Researcher: The surface our nanobody covers is a patch of strands and neighbouring loops on a DUF1934 domain-containing protein from Alloprevotella.

Target: MQTVTIHTRLITNVGGQTEKIQNTFKGTWGIRDNRHLLSYNEADNGGPTHVLFDMARAELRRMGQVRSRMTFVERERVNSRYITPHGALPMQIHTHRYQAAMSELGGRLEVSYALFLTGSHVSDNKLLIEWEVLN

Starting nanobody: DVQLQESGGGLVQAGGSLRLSCAASGSILGLIDVGWWRQAPGKEREFVARIILGGIRQLADSVKGRFTISIDSAENTLALQMNRLKPEDTAVYYCFAQFGKEYWGQGTQVTVSS

The predicted pose of the binder on its target:
């Protein structure tokens, strides 16, 4: 496990309005069962976020107050749940494009997807995750 | 059910600032979206700002650059910081949330004098 700086950028359209969200985290990067694992903490969620991925798919898990598993597989729809203290909602991720690239110094993950909750479209998204090894 | 209670409204001169707060009976971060809508006399309720899925911030064009929306997870409150207020910002401001159902506060009056 290496210490990395992780940059996230989400361009999201909800109801015709587009927003850009950027964050920077200190986290770790390693290998688990022939897949890459990025781990970092989102301060407000009270738990870690894990991104487990390879060249074909990624799984983003939030493990705090909000618990969710977003699975990104190009041109597929994957069902899961969005779990909160208020209860669970059915969630579906429809991935349009998925691309991962990396070297020993870091990498990037690009995902284009639509998010559905309870069968209703919520957002269209482009997520960029970039990480670099610290020193 | 989620209960929402606004506070922080009042009278302020144009160019001034106010901070609205909304307390919730359950986790704010766990709601699908949380936000603020406003209704001026004789007008329909209009969107002001929201946070979706605990992180996606949207603001109406009329308030971008002047208003900031945030969640204080430790206090479990939603806040709206309103800067450079204009008379046209005068309205009743409602806290809004949804998780399968929509939930509304009772509203707090904001009056901006010229």
């Amino acid at each position: 496990m290496q210490t990395v700086t992780i940059h996230t950028r989400l361009i999201t359209n909800v109801g015709g309005q587009t927003e850009k969200i950027q964050n920077t985290f200190k986290g770790t990067w390693g290998i688990r069962d022939n897949r890459h694992l990025l781990s970092y903490n989102e301060a407000d969620n009270g738990g870690p976020t894990h991104v487990l991925f390879d060249m074909a798919r990624a799984e983003l898990r939030r493990m705090g107050q909000v618990r969710s598993r977003m699975t990104f597989v190009e041109r597929e729809r994957v069902n899961s749940r969005y779990i909160t203290p208020h209860g669970a909602l059915p969630m579906q991720i429809h991935t349009h494009r998925y691309q991962a690239a990396m070297s020993e110094l870091g990498g990037r993950l690009e995902v284009s997807y639509a998010l559905f909750l309870t069968g209703s479209h919520v957002s269209d998204n482009k997520l960029l995750i970039e990480w670099e090894v610290l020193n | 059910d989620v209960q929402l209670q606004e506070s922080g409204g009042g009278l302020v001169q144009a160019g001034g600032s106010l901070r609205l707060s909304c307390a919730a009976s359950g986790s704010i971060l766990g709601l699908i979206d949380v936000g603020w809508w406003r209704q001026a006399p004789g007008k329909e309720r209009e969107f002001v700002a929201r946070i979706i899925l605990g992180g996606i911030r949207q603001l109406a064009d009329s308030v971008k650059g002047r208003f900031t929306i945030s969640i204080d997870s430790a206090e479990n409150t939603l806040a709206l910081q309103m800067n450079r207020l204009k008379p046209e910002d005068t309205a009743v401001y409602y806290c809004f949330a949804q998780f399968g159902k929509e939930y509304w506060g009772q509203g707090t009056q904001v009056t901006v004098s010229s």

How do they meet?

Modeller: Every structure and effect here is a computed prediction, with no binding measurements behind it. Numbering is sequential, not an antibody scheme. In CDR1, S27 and L31 meet the target's P85–H86 loop, while I32 touches its L89 and L117. CDR2 lies across target strands carrying T12, V14, Q17, E19, I21 and Y82. In CDR3, F99 rests against the target's T84, H86, G87 and L89.

Researcher: The first round is G30N+L31T+Q58N. What happens?

Modeller: Predicted binding is much weaker, and the binder has no reliable placement. Originally, G30 grazes the target's V66, T84 and H86, L31 leans on H86, and Q58 hydrogen-bonds to the target's V14 backbone. Asparagine may crowd position 30, while the shorter residues at 31 and 58 may fall short of their partners.

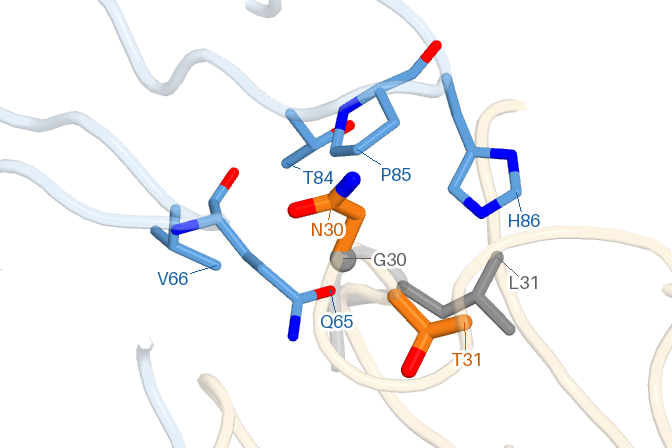
G30N+L31T overlaid on the earlier pose near target T84 and H86, with old side chains gray, new ones orange and target residues blue. Throughout, dashed lines are the polar contacts of just the one model drawn; the description keeps to bonds found in a majority of the models.

Researcher: And L29I+G55Y+F99L?

Modeller: The modelled interface deteriorates, leaving the pose uncertain. L29 in CDR1 contacts target D44, and G55 in CDR2 skims target I21. Leucine at 99 offers the target's T84–L89 stretch less surface than an aromatic ring, though any of these mutations could be responsible.

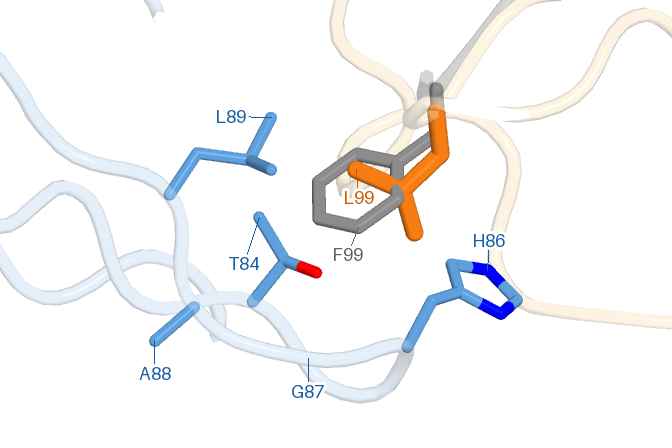
F99L beside target T84, H86, G87 and L89.

Researcher: What about G26I+L29I?

Modeller: The predicted effect is negative, with no dependable pose. G26 sits at the edge of target H86, and L29 beside D44. Isoleucine branches next to the backbone, so either mutation might restrict the shape of CDR1.

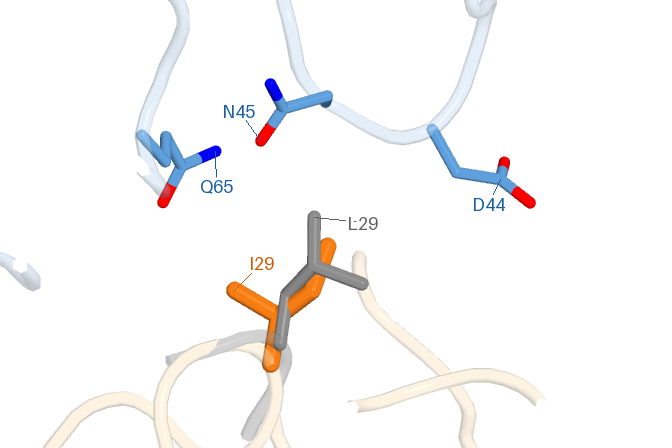
L29I near target D44, N45 and Q65.

Researcher: How does L53I+G55I+I56G fare?

Modeller: Predicted affinity is lower, and the placement is unresolved. In the starting CDR2, L53 touches target Y82 and I56 covers T12 and I21. Glycine removes that cover, while isoleucine at 55 adds bulk where the loop may need flexibility.

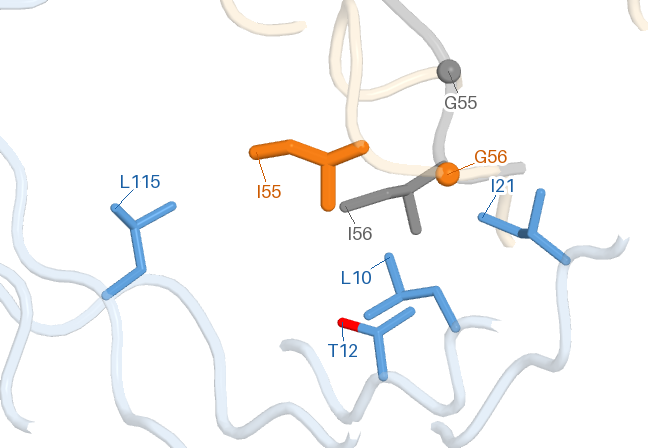
G55I+I56G overlaid on the earlier pose near target L10, T12 and I21.

Researcher: Next is G30R+G55F.

Modeller: That pair is predicted to weaken binding sharply, and no convincing complex emerges. Both glycines lie close to the target, G30 by T84 and H86, G55 by I21. Large side chains may not fit there, or the loops may need backbone angles that glycine adopts most easily.

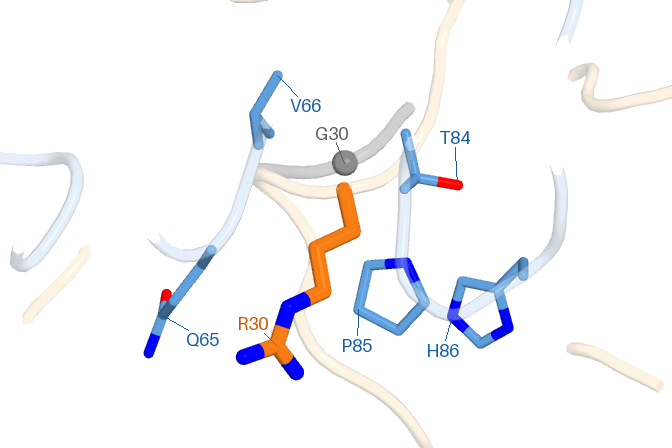
G30R near target V66, T84 and H86.

Researcher: What does G30A+R50S do?

Modeller: The modelled interface deteriorates severely, with no trustworthy pose. Even a methyl group may be too much at 30, beside the target's T84–H86 loop. However, R50 in CDR2 changes too. It only brushes target V14, but might help support the binder's own loops.

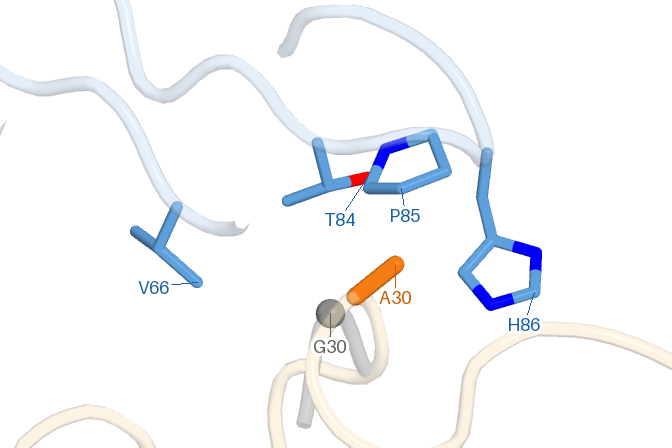
G30A overlaid on the earlier pose near target V66, T84 and H86.

Researcher: And L31F+G54F?

Modeller: Predicted binding is stronger, so both carry forward into the best design so far. F31 keeps the contact with target H86. G54 has no consistent partner, whereas F54 reaches the target's R62, M70 and Y82, whose methylenes, sulfur and ring can all suit an aromatic neighbour. That plausibly explains the gain, though F31 may contribute. Binder L29 also gains a backbone hydrogen bond to H86 and L53 reaches L117, while S27 loses its hydrogen bond to Q65.

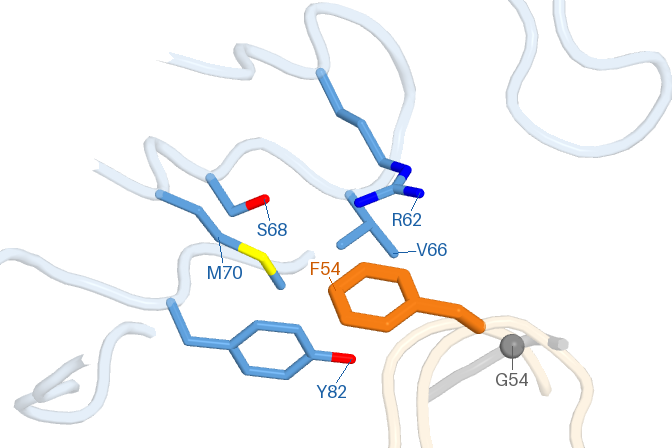
G54F among target R62, S68, M70 and Y82.

Researcher: On that design, what about I52L+F54L+G100A?

Modeller: Predicted affinity drops. In CDR2, L52 touches target V14 just as isoleucine does, and position 100 in CDR3 still has no regular partner. L54 keeps M70 but loses R62 and Y82, suggesting that leucine underfills the site. Binder Q58 also loses contact with Q17.

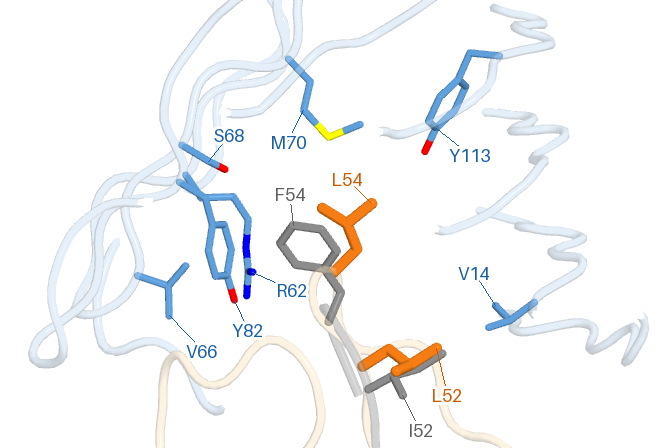
F54L+I52L near target V14, R62, M70 and Y82.

Researcher: How about G26I+S27T+I56L?

Modeller: The predicted effect is strongly negative, and the binding position becomes unclear. G26 and S27 border the target's P85–H86 loop, with a backbone hydrogen bond from S27 to H86 that branched residues might disturb. I56 lies against T12, E19 and I21, where leucine's different shape may fit poorly.

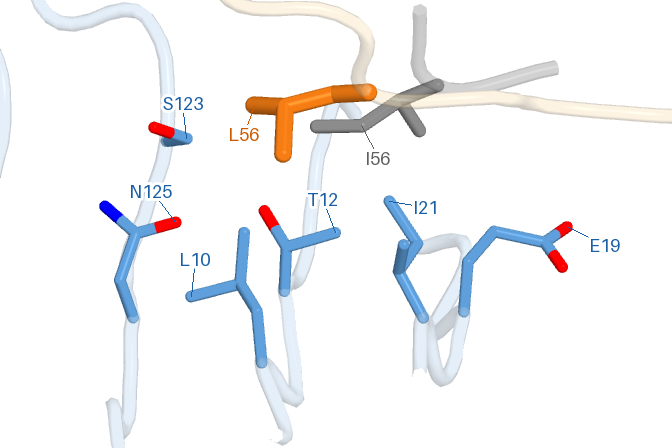
I56L near target T12, E19 and I21.

Researcher: And I56L+F99L?

Modeller: Predicted binding is far weaker, without a settled pose. I56 covers the target's strands, and F99 spans its Y82, T84, H86, G87 and L89 in the best design so far. Both replacements remain hydrophobic, so shape probably matters in at least one place.

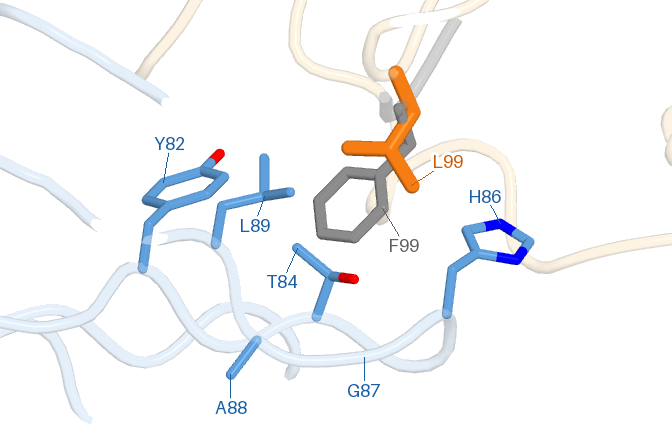
F99L beside target Y82, T84, H86 and L89.

Researcher: What comes of F31W+R50S?

Modeller: Predicted affinity falls steeply, and the binder cannot be placed with confidence. Tryptophan may be too bulky where F31 meets target H86. Yet R50S appears in another large decline, so it is also suspect, although R50's faint contact with V14 does not explain why.

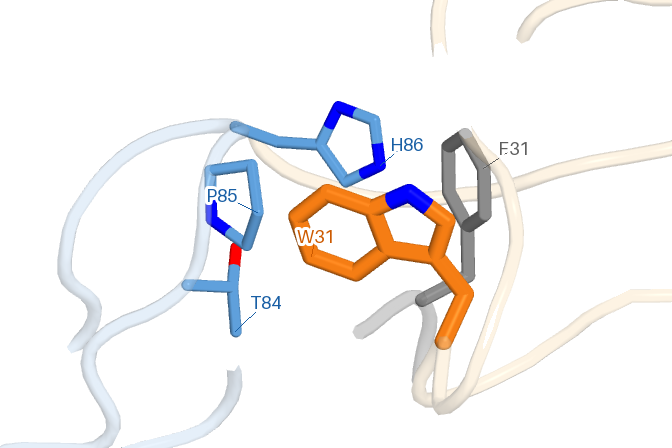
F31W overlaid on the earlier pose near target T84, P85 and H86.

Researcher: Now L53E+F54Q+R57P.

Modeller: These are predicted to weaken binding greatly, leaving no credible pose. L53 touches target Y82 and L117, and F54 sits by R62, M70 and Y82. Burying polar groups on this largely nonpolar patch is probably costly. R57 only grazes E19, but proline could distort CDR2.

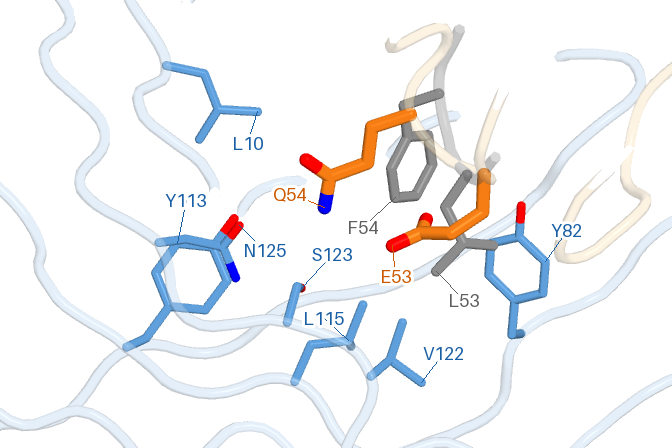
F54Q+L53E near target Y82, L115 and V122.

Researcher: What about R50Y+F99I?

Modeller: The modelled interface deteriorates badly, and the pose is undetermined. Tyrosine removes the charge at 50, near target V14, and isoleucine replaces the ring lying along the H86 loop. Every aliphatic replacement of F99 accompanies a decline, consistent with a preference for a flat ring, but none is tested alone.

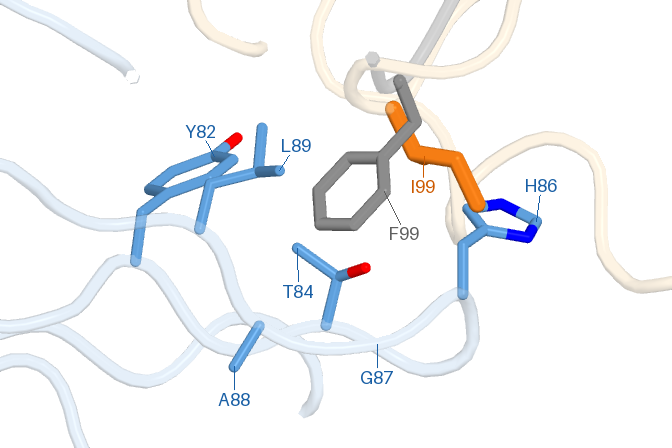
F99I overlaid on the earlier pose near target Y82, H86 and L89.

Researcher: And I32V+L53V?

Modeller: The predicted effect is positive, and both join the best design so far. V53 keeps target Y82 and L117, while V32 loses L117 and only skims L89. Binder G30 gains a backbone hydrogen bond to T84, S27 regains its bond to Q65, and framework K64 reaches Q17. Meanwhile, L29 loses its bond to H86, and I56 leaves E19 and I21. Smaller side chains may let the binder settle differently, but these contacts offer no simple explanation.

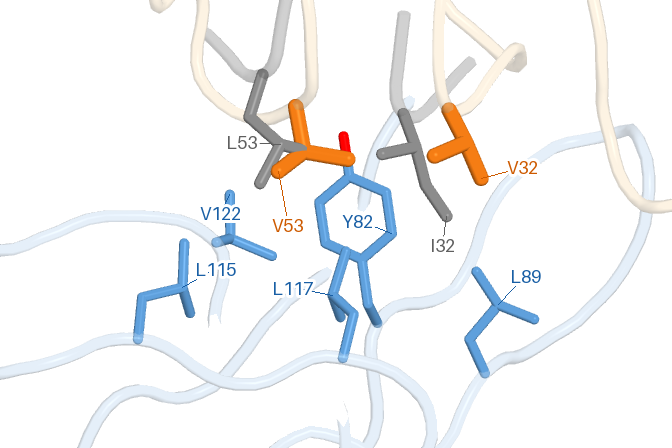
L53V+I32V near target Y82, L89 and L117.

Researcher: What does Q58L+Q98K+G100L do?

Modeller: The modelled interface improves, making this the best design so far. L58 gives up the hydrogen bond to target V14 but lies against V14, Q17 and E19, probably using their nonpolar portions. L100 adds a hydrophobic contact with target L89 that glycine lacks. K98 in CDR3, like the glutamine, has no stable target partner. Binder K64 trades Q17 for a salt bridge with E19, and V32 reaches Y82, while the S27–Q65 bond and V53–L117 contact disappear. The credit cannot be divided among the mutations.

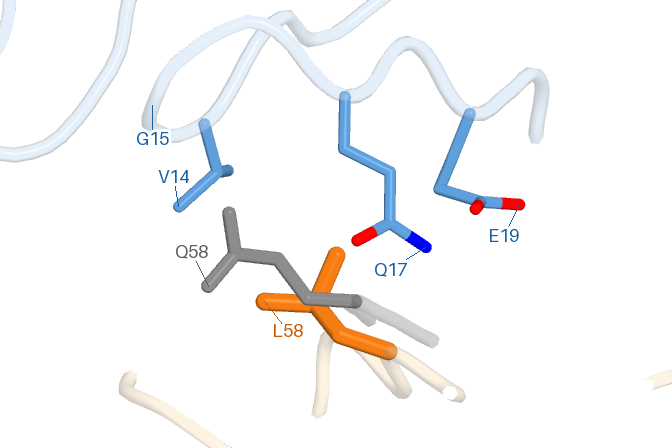
Q58L beside target V14, Q17 and E19.

Researcher: How does I56Q+R57F+L58Y compare?

Modeller: Predicted binding is much weaker, with no reliable arrangement of the complex. Glutamine puts a polar group where I56 covers target T12 and I21, and tyrosine may overfill L58's place by V14, Q17 and E19. R57F also removes a positive charge near E19.

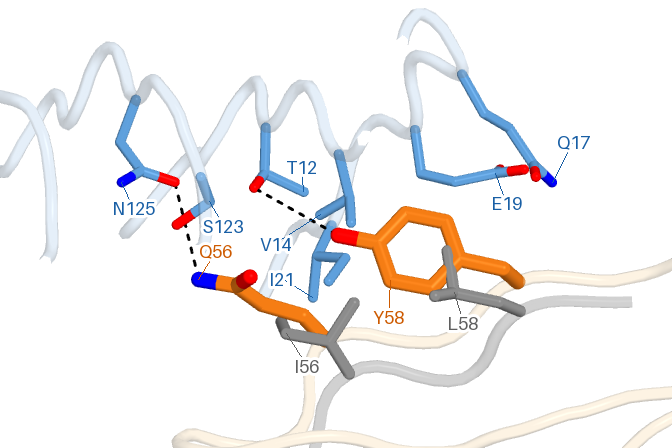
I56Q+L58Y near target T12, V14, E19 and I21.

Researcher: And F31S+F54L?

Modeller: Predicted affinity is lower. S31 makes only glancing contact with target H86. By now F54 touches the target's R62, S68, M70, Y82, M91 and L115. Leucine retains just M70 and Y82, including the backbone hydrogen bond to Y82, which again suggests underfilling, though S31 may share the cost. Binder V53 regains L117, but I56 loses T12 and L100 loses L89.

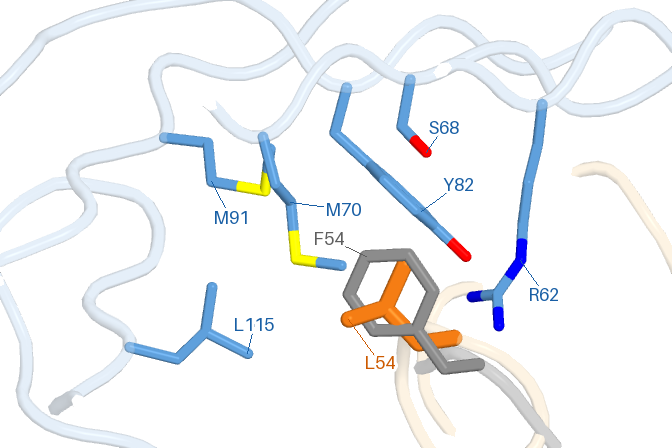
F54L among target R62, M70, Y82 and M91.

Researcher: What about V32F+V53R?

Modeller: The predicted effect is strongly negative, and no clear pose remains. Both valines touch target Y82, and V32 also meets L117. A ring may crowd this space, and arginine would bring a long, charged side chain onto a hydrophobic surface.

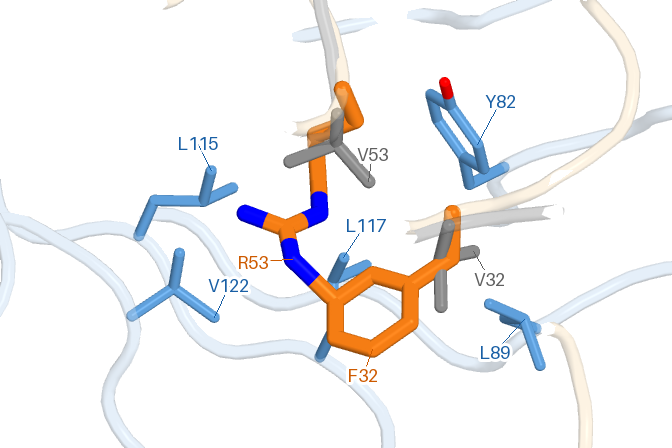
V53R+V32F near target Y82, L89 and L117.

Researcher: Which design is best overall?

Modeller: It is the one carrying L31F+I32V+L53V+G54F+Q58L+Q98K+G100L. Its predicted binding is much stronger than the starting nanobody's, although the modelled interface is only moderately certain.

Final nanobody: DVQLQESGGGLVQAGGSLRLSCAASGSILGFVDVGWWRQAPGKEREFVARIIVFGIRLLADSVKGRFTISIDSAENTLALQMNRLKPEDTAVYYCFAKFLKEYWGQGTQVTVSS

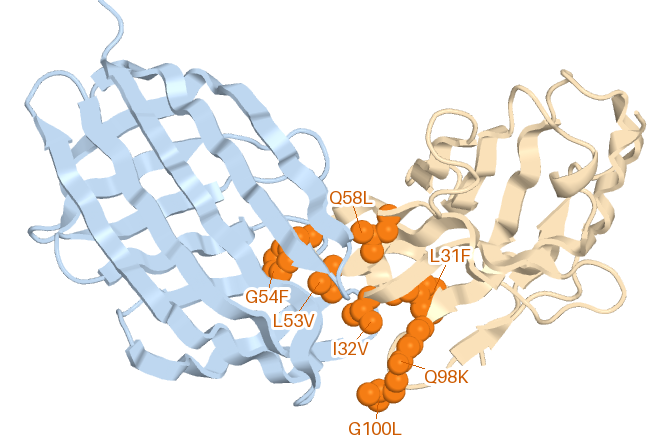
The whole final complex, with the target pale blue, the binder pale orange and side chains that differ from the start as orange spheres.

Researcher: So what does this target want from a binder?

Modeller: The predictions favor phenylalanine at binder position 54, filling the site around the target's R62, M70 and Y82, with compact valines at 32 and 53 beside Y82. They favor F31 and F99 against the H86 loop and L100 against L89. Along the strands, aliphatic I52, I56 and L58 cover the target's T12, V14 and I21, while K64 pairs with E19. CDR1 adds backbone hydrogen bonds from S27 to H86 and G30 to T84.

The predictions disfavor replacing the glycines at 26, 30 and 55, swapping the rings at 54 or 99 for aliphatic side chains, putting charge at 53, adding bulk at 32, or changing R50 or I56. Because every mutation comes with others, these preferences are inferred from combinations.